The target, a Vibrionaceae protein annotated as containing an inhibitor of growth N-terminal histone-binding domain: MLFLAGCMESGVNFTIRYDAVDGLKNNAPLMHGDQIIGKVNEVIYTDQGNFDVNVTVDESHHTLATDSALFVITDDSKVKGVQIIKLITSDSPGTLIQDQQVIQGSTKLTGIAREVQNQIGESLQSLASSIDQSISTWIDKTAEPTVEQLESELDQLLEEAKALGADAKERIEADVVETIKQHIQRLKQQMDGLNQDDTIDQLEKKVDELEHLMQA

The starting design, a 66-residue minibinder: SAREQAEREGEHILHLMSKNGQTEKNLLLKLKRKGEDTPEARQRVRDTQMRIKKDAEDLLAELRAR

Structure prediction before any mutation:
């Protein structure tokens, strides 16, 4: 009985098509962040004038290899003159890349734009959670932030949400925005007739603007 | 042109990463919430932000140099 060596421990093997490979070599690492998740097996110049780059993504990281991910050839920041492939994720879940599939590689510009969107999106969620917690602790009288600080944080949240545009909807859950709105309403009722009514009304207007932006 | 559009997109990216952004502060806050707030993790956040900015600046320079 003949046994053939399988590729199951080597992970998923697929092809990335590029117009140019800029000196990418066999055995170049495939990276996600600082982690090696795979490698280049072979770089093939096609008769159509482009390049097919065969890669393996390790089985332990195969869930990162989706059709929503970007694969960008770029310089290795740690080894000068060496090209790598960088995998840049998306918030969209995507479909797992199947063995032997051919996908399209991404440009450096597209990759940088995605990295910026990912950083801003993580910042957005963290800021929204911080604002909600600050208002909640104010309501519970366990801490009292300055109203100017809350206004500044809401302004920053609005600006980051506008910068992401449609992608902001995927980064801030609608429940978080509704929770902030409800907490501000409770705060407004607790502070009725106090010296901060106009400022709390300004906070409410900013959250209403955010809610409207998220529904568009 | 495609080159001019790419330059404009690269300039927009750098604008989003300008010092008006609260991005670093909020990413550091995320580290605290996850219980991962170490000097090394904070430095990785800063280094990542600087690398992305440098990559965008370098790409713009390449596009302009022809």
């Amino acid at each position: 009985m003949l046994f053939l060596a399988g590729c199951m421990e080597s992970g998923v093997n697929f092809t990335i098509r590029y117009d140019a490979v800029d000196g990418l070599k066999n055995n170049a690492p495939l990276m996600h962040g600082d982690q090696i998740i795979g490698k280049v097996n072979e770089v093939i110049y096609t008769d159509q004038g482009n390049f097919d780059v065969n890669v393996t993504v390790d089985e332990s990281h195969h869930t990162l290899a989706t059709d929503s991910a970007l694969f960008v050839i770029t310089d290795d920041s740690k080894v000068k003159g060496v090209q790598i492939i960088k995998l840049i994720t998306s918030d969209s879940p995507g479909t797992l890349i199947q063995d032997q599939q051919v996908i399209q590689g991404s440009t450096k510009l597209t990759g940088i734009a995605r990295e910026v969107q990912n950083q801003i999106g993580e910042s957005l969620q963290s800021l929204a959670s911080s604002i909600d917690q600050s208002i909640s602790t104010w309501i519970d009288k366990t801490a009292e932030p300055t109203v100017e600080q809350l206004e500044s944080e809401l302004d920053q949240l609005l600006e980051e949400a506008k910068a992401l545009g449609a992608d902001a909807k995927e980064r801030i859950e609608a429940d978080v925005v509704e929770t902030i709105k409800q907490h501000i309403q409770r705060l407004k009722q607790q502070m009725d007739g106090l010296n901060q009514d106009d400022t709390i009304d300004q906070l409410e207007k900013k959250v209403d603007e955010l809610e409207h932006l998220m529904q568009a | 042109s495609a080159r001019e559009q790419a330059e404009r997109e690269g300039e927009h990216i750098l604008h989003l990463m300008s010092k008006n952004g609260q991005t670093e502060k909020n990413l550091l806050l995320k580290l605290k919430r996850k219980g991962e707030d170490t000097p090394e993790a904070r430095q990785r956040v800063r280094d990542t932000q600087m690398r992305i900015k440098k990559d965008a600046e370098d790409l713009l320079a390449e596009l302009r140099a022809r």

The binder's two helices lie against a mostly helical site. The target offers hydrophobic side chains (Leu109, Ile112, Val116, Ile120, Leu127) bordered by polar and acidic ones (Glu115, Gln119, Glu122, Ser123). All structures and binding changes here are computational predictions, not experimental observations. Each round mutates the incumbent, the best binder so far.

## Round 1: Arg51 and Lys54

Binder Arg51 forms a salt bridge with target Glu115, close to target Lys86, while binder Lys54 has no steady contact. Does p.Arg51Asp/p.Lys54Arg damage binding?

It does; predicted binding suffers. The variant cannot be placed reliably on the target, and this round cannot separate the two mutations' effects.

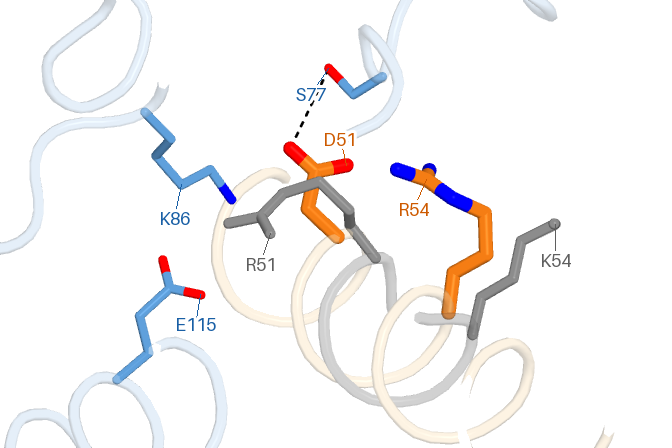
The p.Arg51Asp/p.Lys54Arg mutations, with old side chains in gray, new ones in orange, and target Ser77, Lys86 and Glu115 in blue. These views use one predicted model apiece and draw its polar contacts as dashes; the description keeps to bonds found in a majority of the models.

## Round 2: Arg51

The binder's positive Arg51 sits between two target charges, attractive Glu115 and repulsive Lys86. Does p.Arg51Asp alone make a better binder?

No, a worse one is predicted. Asp51 finds no lasting partner, suggesting that the salt bridge is worth more than relief from the repulsion.

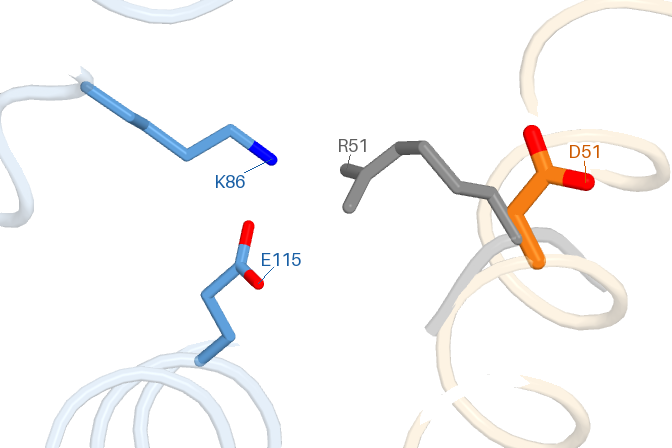
The p.Arg51Asp mutation beside target Lys86 and Glu115.

## Round 3: Glu24

Glu24, on the binder's first helix, makes no consistent target contact. Would p.Glu24Tyr be preferred over the incumbent?

No, the incumbent is predicted to bind better. Tyr24 also stays unengaged, and binder Asp55 loses its unfavorable closeness to target Glu115. The contacts don't explain the decline.

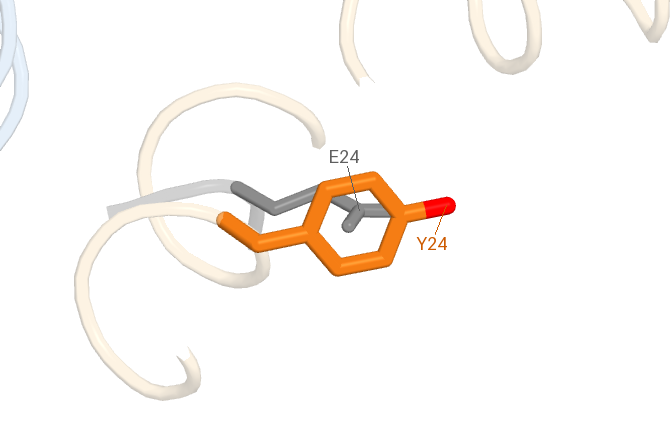
The p.Glu24Tyr mutation, with no target residue near enough to draw.

## Round 4: Gln49

Gln49, on the binder's second helix, only grazes target Gln119. Is p.Gln49Ser likely to harm binding?

Yes, harm is predicted. Target Gln119 gains a hydrogen bond from Ser49 and packing from binder Leu27, and binder Thr23 bonds to target Glu160. However, binder Ile52 stops packing against Gln119, which may outweigh those gains.

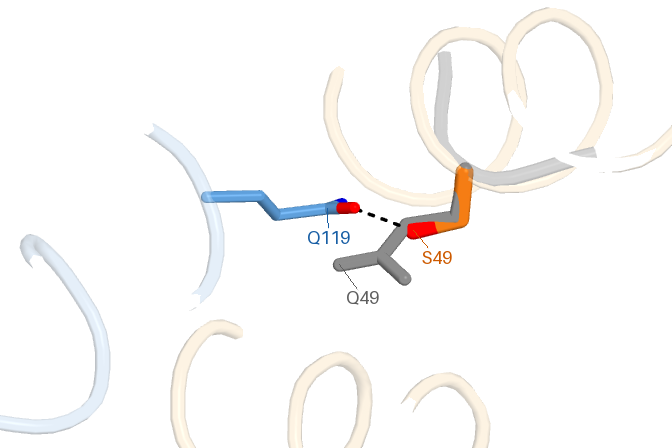
The p.Gln49Ser mutation beside target Gln119.

## Round 5: Asn26

Binder Asn26 hydrogen-bonds to target Ser123 and rests against both it and Leu127. Does p.Asn26Leu raise, lower or preserve binding?

It lowers predicted binding. Leucine keeps the packing and a backbone hydrogen bond to target Ser126. Without an amide, it loses the bond to Ser123, the likely cost.

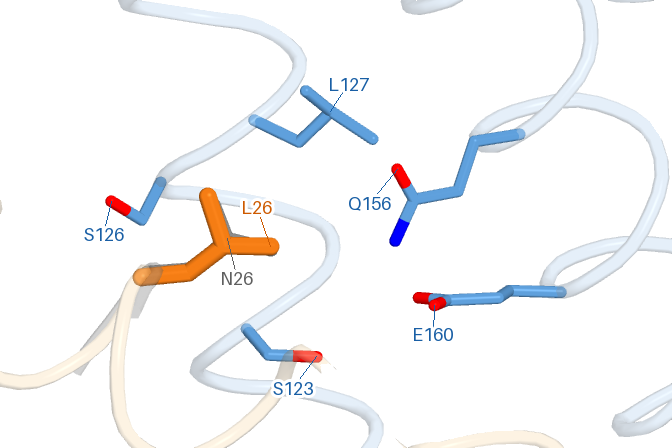
The p.Asn26Leu mutation among target Ser123, Ser126 and Leu127.

## Round 6: Arg51

Threonine would put a small, neutral side chain where binder Arg51 reaches toward target Glu115 and Lys86. Does p.Arg51Thr damage binding?

It does; modelled binding weakens. Like aspartate, threonine holds no steady contact. Since both acidic and neutral replacements fall short, the missing salt bridge is a plausible common cause.

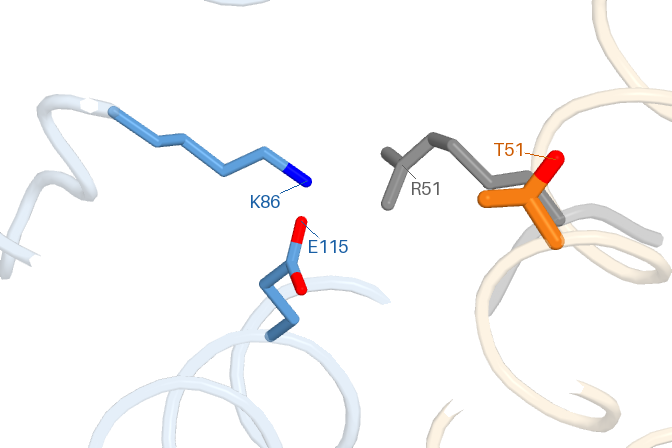
The p.Arg51Thr mutation beside target Lys86 and Glu115.

## Round 7: Glu9

Binder Glu9 leans against target Leu109. Does p.Glu9Asp improve the binder?

No, it is predicted to be worse. Aspartate keeps the charge but loses the contact, probably because it is one methylene shorter. Even a charged side chain can contribute through its carbon stem.

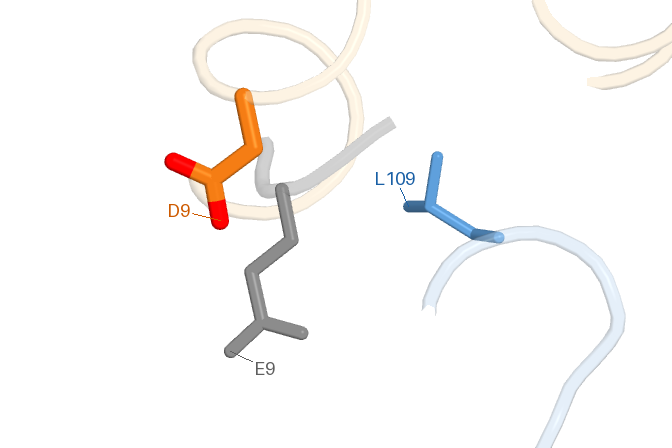
The p.Glu9Asp mutation beside target Leu109.

## Round 8: Arg44 and Gln49

On the binder's second helix, Arg44 has no regular target partner and Gln49 brushes target Gln119. Would p.Arg44Glu/p.Gln49Tyr be preferred over the incumbent?

No, the prediction favors the incumbent. Neither replacement adds contact, and binder Ile13 slips off target Ile112. That loss may matter, though neither mutation can be singled out.

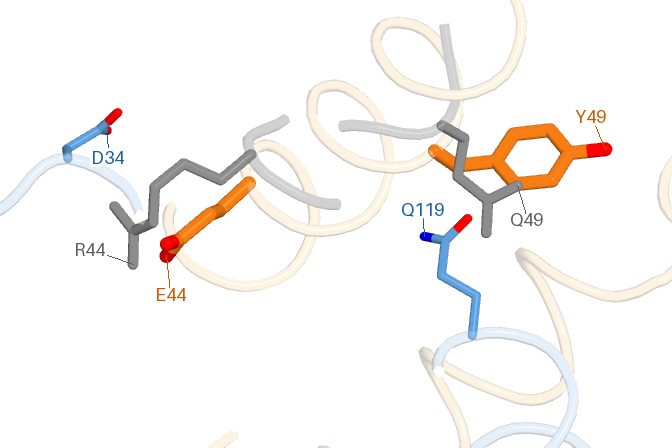
The p.Arg44Glu/p.Gln49Tyr mutations with target Asp34 and Gln119.

## Round 9: Asn20

Asn20, midway along the binder's first helix, has no stable hold on the target. Is p.Asn20Leu likely to be harmful?

No, a large benefit is predicted, and this variant becomes the incumbent. Leu20 settles against target Val116 and Gln119, probably burying surface that the polar asparagine suits poorly. Binder His12 gains a hydrogen bond to target Gln117, while binder His15 and Leu16 gain packing on target Ala163 and Gln117, respectively. Binder Thr23, Arg33 and Asp55 each give up a contact, apparently a modest price.

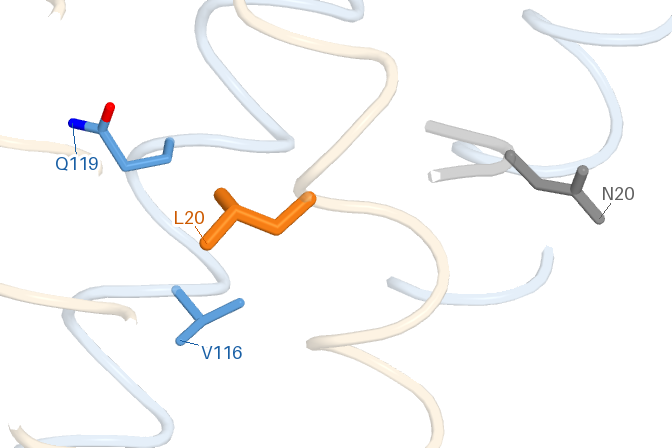
The p.Asn20Leu mutation near target Val116 and Gln119, with the old binder overlaid on the new pose.

## Round 10: Glu11 and Ile13

Binder Glu11 makes no steady contact, whereas Ile13 now touches target Leu109, Ile112 and Ala113. Does p.Glu11Arg/p.Ile13Leu raise, lower or preserve binding?

It raises predicted binding, and both mutations carry forward. Arg11 stays unengaged, and Leu13 keeps target Ile112 and Ala113. Binder Lys30 gains a hydrogen bond to target Gln125, and binder Asp55 trades proximity to target Glu115 for packing on Ile112. Better seating may explain the gain, but neither mutation is tested alone.

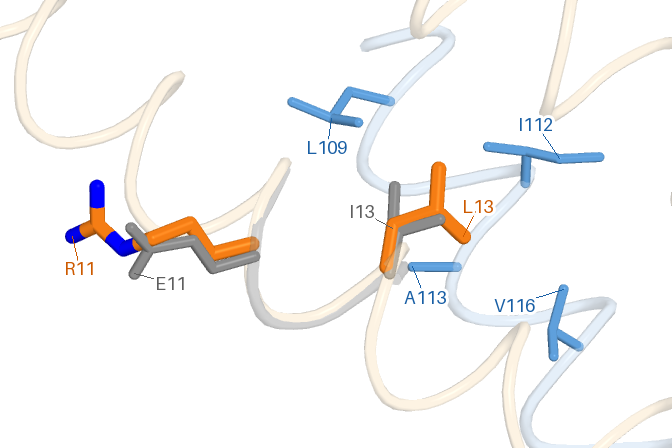
The p.Glu11Arg/p.Ile13Leu mutations with target Leu109, Ile112, Ala113 and Val116.

## Round 11: Asp55

Asp55, on the binder's second helix, rests against target Ile112. Does p.Asp55Pro damage binding?

It does; predicted binding suffers badly, and no reliable bound arrangement emerges. Proline lacks the backbone NH needed for helical hydrogen bonding, so it probably distorts the helix.

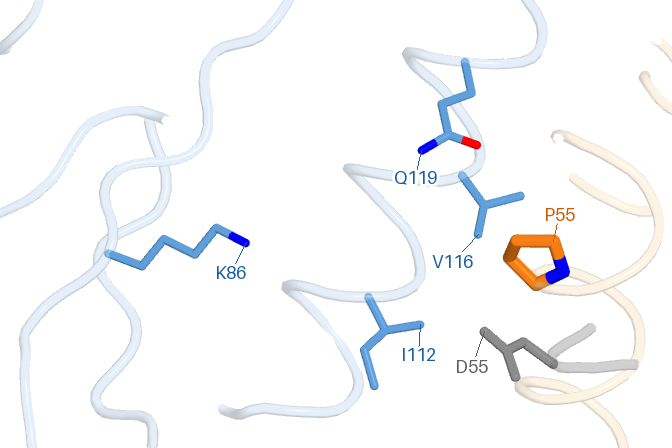
The p.Asp55Pro mutation with target Lys86, Ile112, Val116 and Gln119.

## Round 12: Lys19 and Leu27

Binder Lys19 forms a salt bridge with target Glu159, and binder Leu27 lies against target Glu122 and Ser123. Does p.Lys19Gln/p.Leu27Lys make a better binder?

No, a far worse one is predicted. Lys27 pairs with target Glu122 and touches Gln119, but Gln19 only skims target Ile120 and Ala163. Binder Gln22, Asn26 and Lys30 each lose a contact. The new salt bridge apparently cannot repay the combined losses.

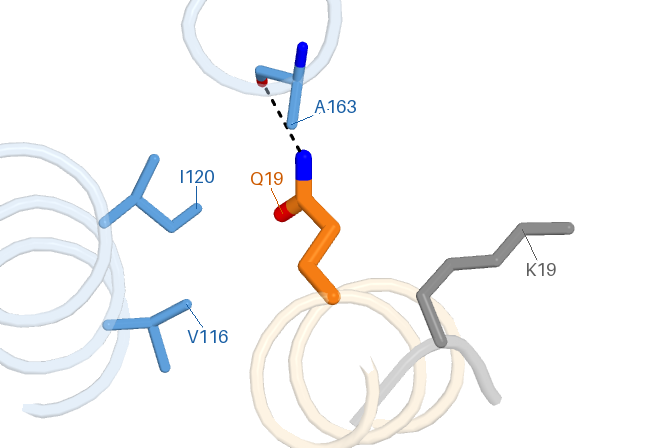
The p.Lys19Gln mutation near target Val116, Ile120 and Ala163, with the old binder overlaid on the new pose.

## Round 13: Ala6

Ala6, early in the binder's first helix, just reaches target Leu109. Would p.Ala6Ile be preferred over the incumbent?

No, the incumbent is predicted to bind far better. The variant's placement is too uncertain to read contacts from. A bulky, beta-branched residue might crowd this spot or weaken the helix.

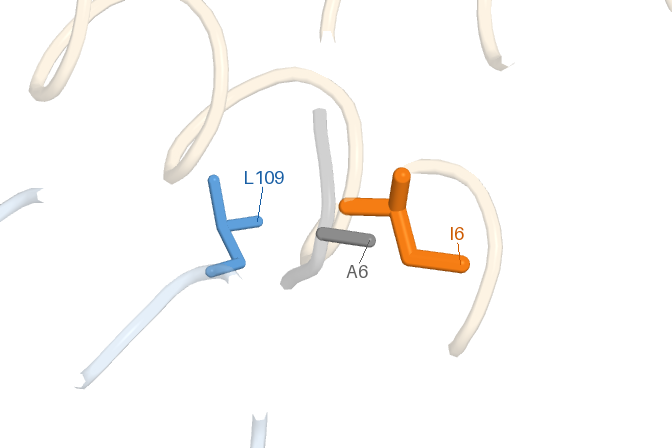
The p.Ala6Ile mutation near target Leu109, with the variant overlaid on the earlier design's pose.

## Round 14: Ala6 and Gln22

Binder Ala6 grazes target Leu109, while binder Gln22 meets target Gln156 through packing and a backbone hydrogen bond. Is p.Ala6Val/p.Gln22Tyr likely to be harmful?

Yes, the predicted harm is large. Val6 adds no contact, and Tyr22 moves to target Glu160. Binder Lys19 loses its salt bridge, and binder Lys30 exchanges target Gln125 for Glu122 and Ser126. These shifts, or beta-branching at position 6 again, could be responsible.

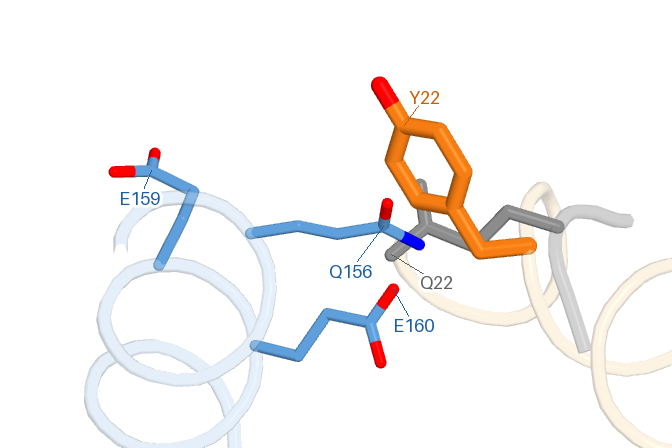
The p.Gln22Tyr mutation with target Gln156, Glu159 and Glu160.

## Round 15: Asn26 and Leu27

Binder Asn26 engages target Ser123, Ser126 and Leu127, and its neighbor Leu27 touches target Glu122 and Ser123. Does p.Asn26Tyr/p.Leu27Ile raise, lower or preserve binding?

It lowers predicted binding sharply. Tyr26 reaches target Ala163 and Leu164 but loses both serine hydrogen bonds, and Ile27 keeps only target Ser123. Despite gains at binder Lys30 and Arg33, binder His15, Lys19 and Gln22 each lose an interaction. The larger ring may unseat this stretch, though either mutation could contribute.

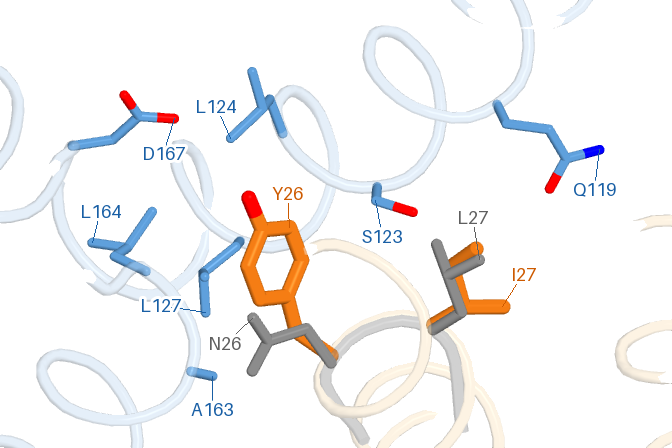
The p.Asn26Tyr/p.Leu27Ile mutations near target Ser123, Leu127, Ala163 and Leu164, with the old binder overlaid on the new pose.

## What this target wants

The best design comes from round 10, carries p.Glu11Arg/p.Ile13Leu/p.Asn20Leu, and is predicted to bind far better than the start: SAREQAEREGRHLLHLMSKLGQTEKNLLLKLKRKGEDTPEARQRVRDTQMRIKKDAEDLLAELRAR

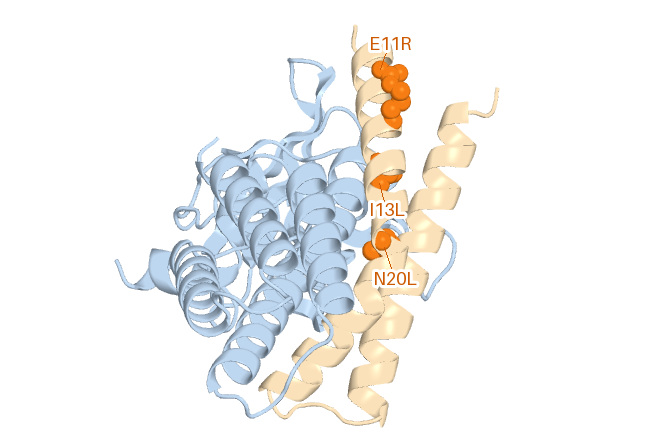
The final complex, with the target in pale blue, the binder in pale orange and the changed side chains as orange spheres.

The predictions favor hydrophobic coverage of the target from Leu109 to Ile120. Binder Leu13, Leu16, Met17 and Leu20 supply it from the first helix, and Ile52, Leu59 and Leu63 from the second. Leucine at position 20 is the only improvement traced to a single mutation.

Around that core, they favor polar binder residues with suitable reach: glutamate at 9 against target Leu109, asparagine at 26 for target Ser123, and arginine at 51 for target Glu115. Binder Lys19 also looks worth keeping, since three much poorer double mutants lose its bridge to target Glu159, although none isolates that effect.

They also favor leaving binder Ala6 small and retaining Glu24 and Gln49. They argue against proline at helical position 55 and, more tentatively, tyrosine at 22 or 26. New contacts alone are a poor guide, since several variants gain some, lose others and are predicted to bind worse.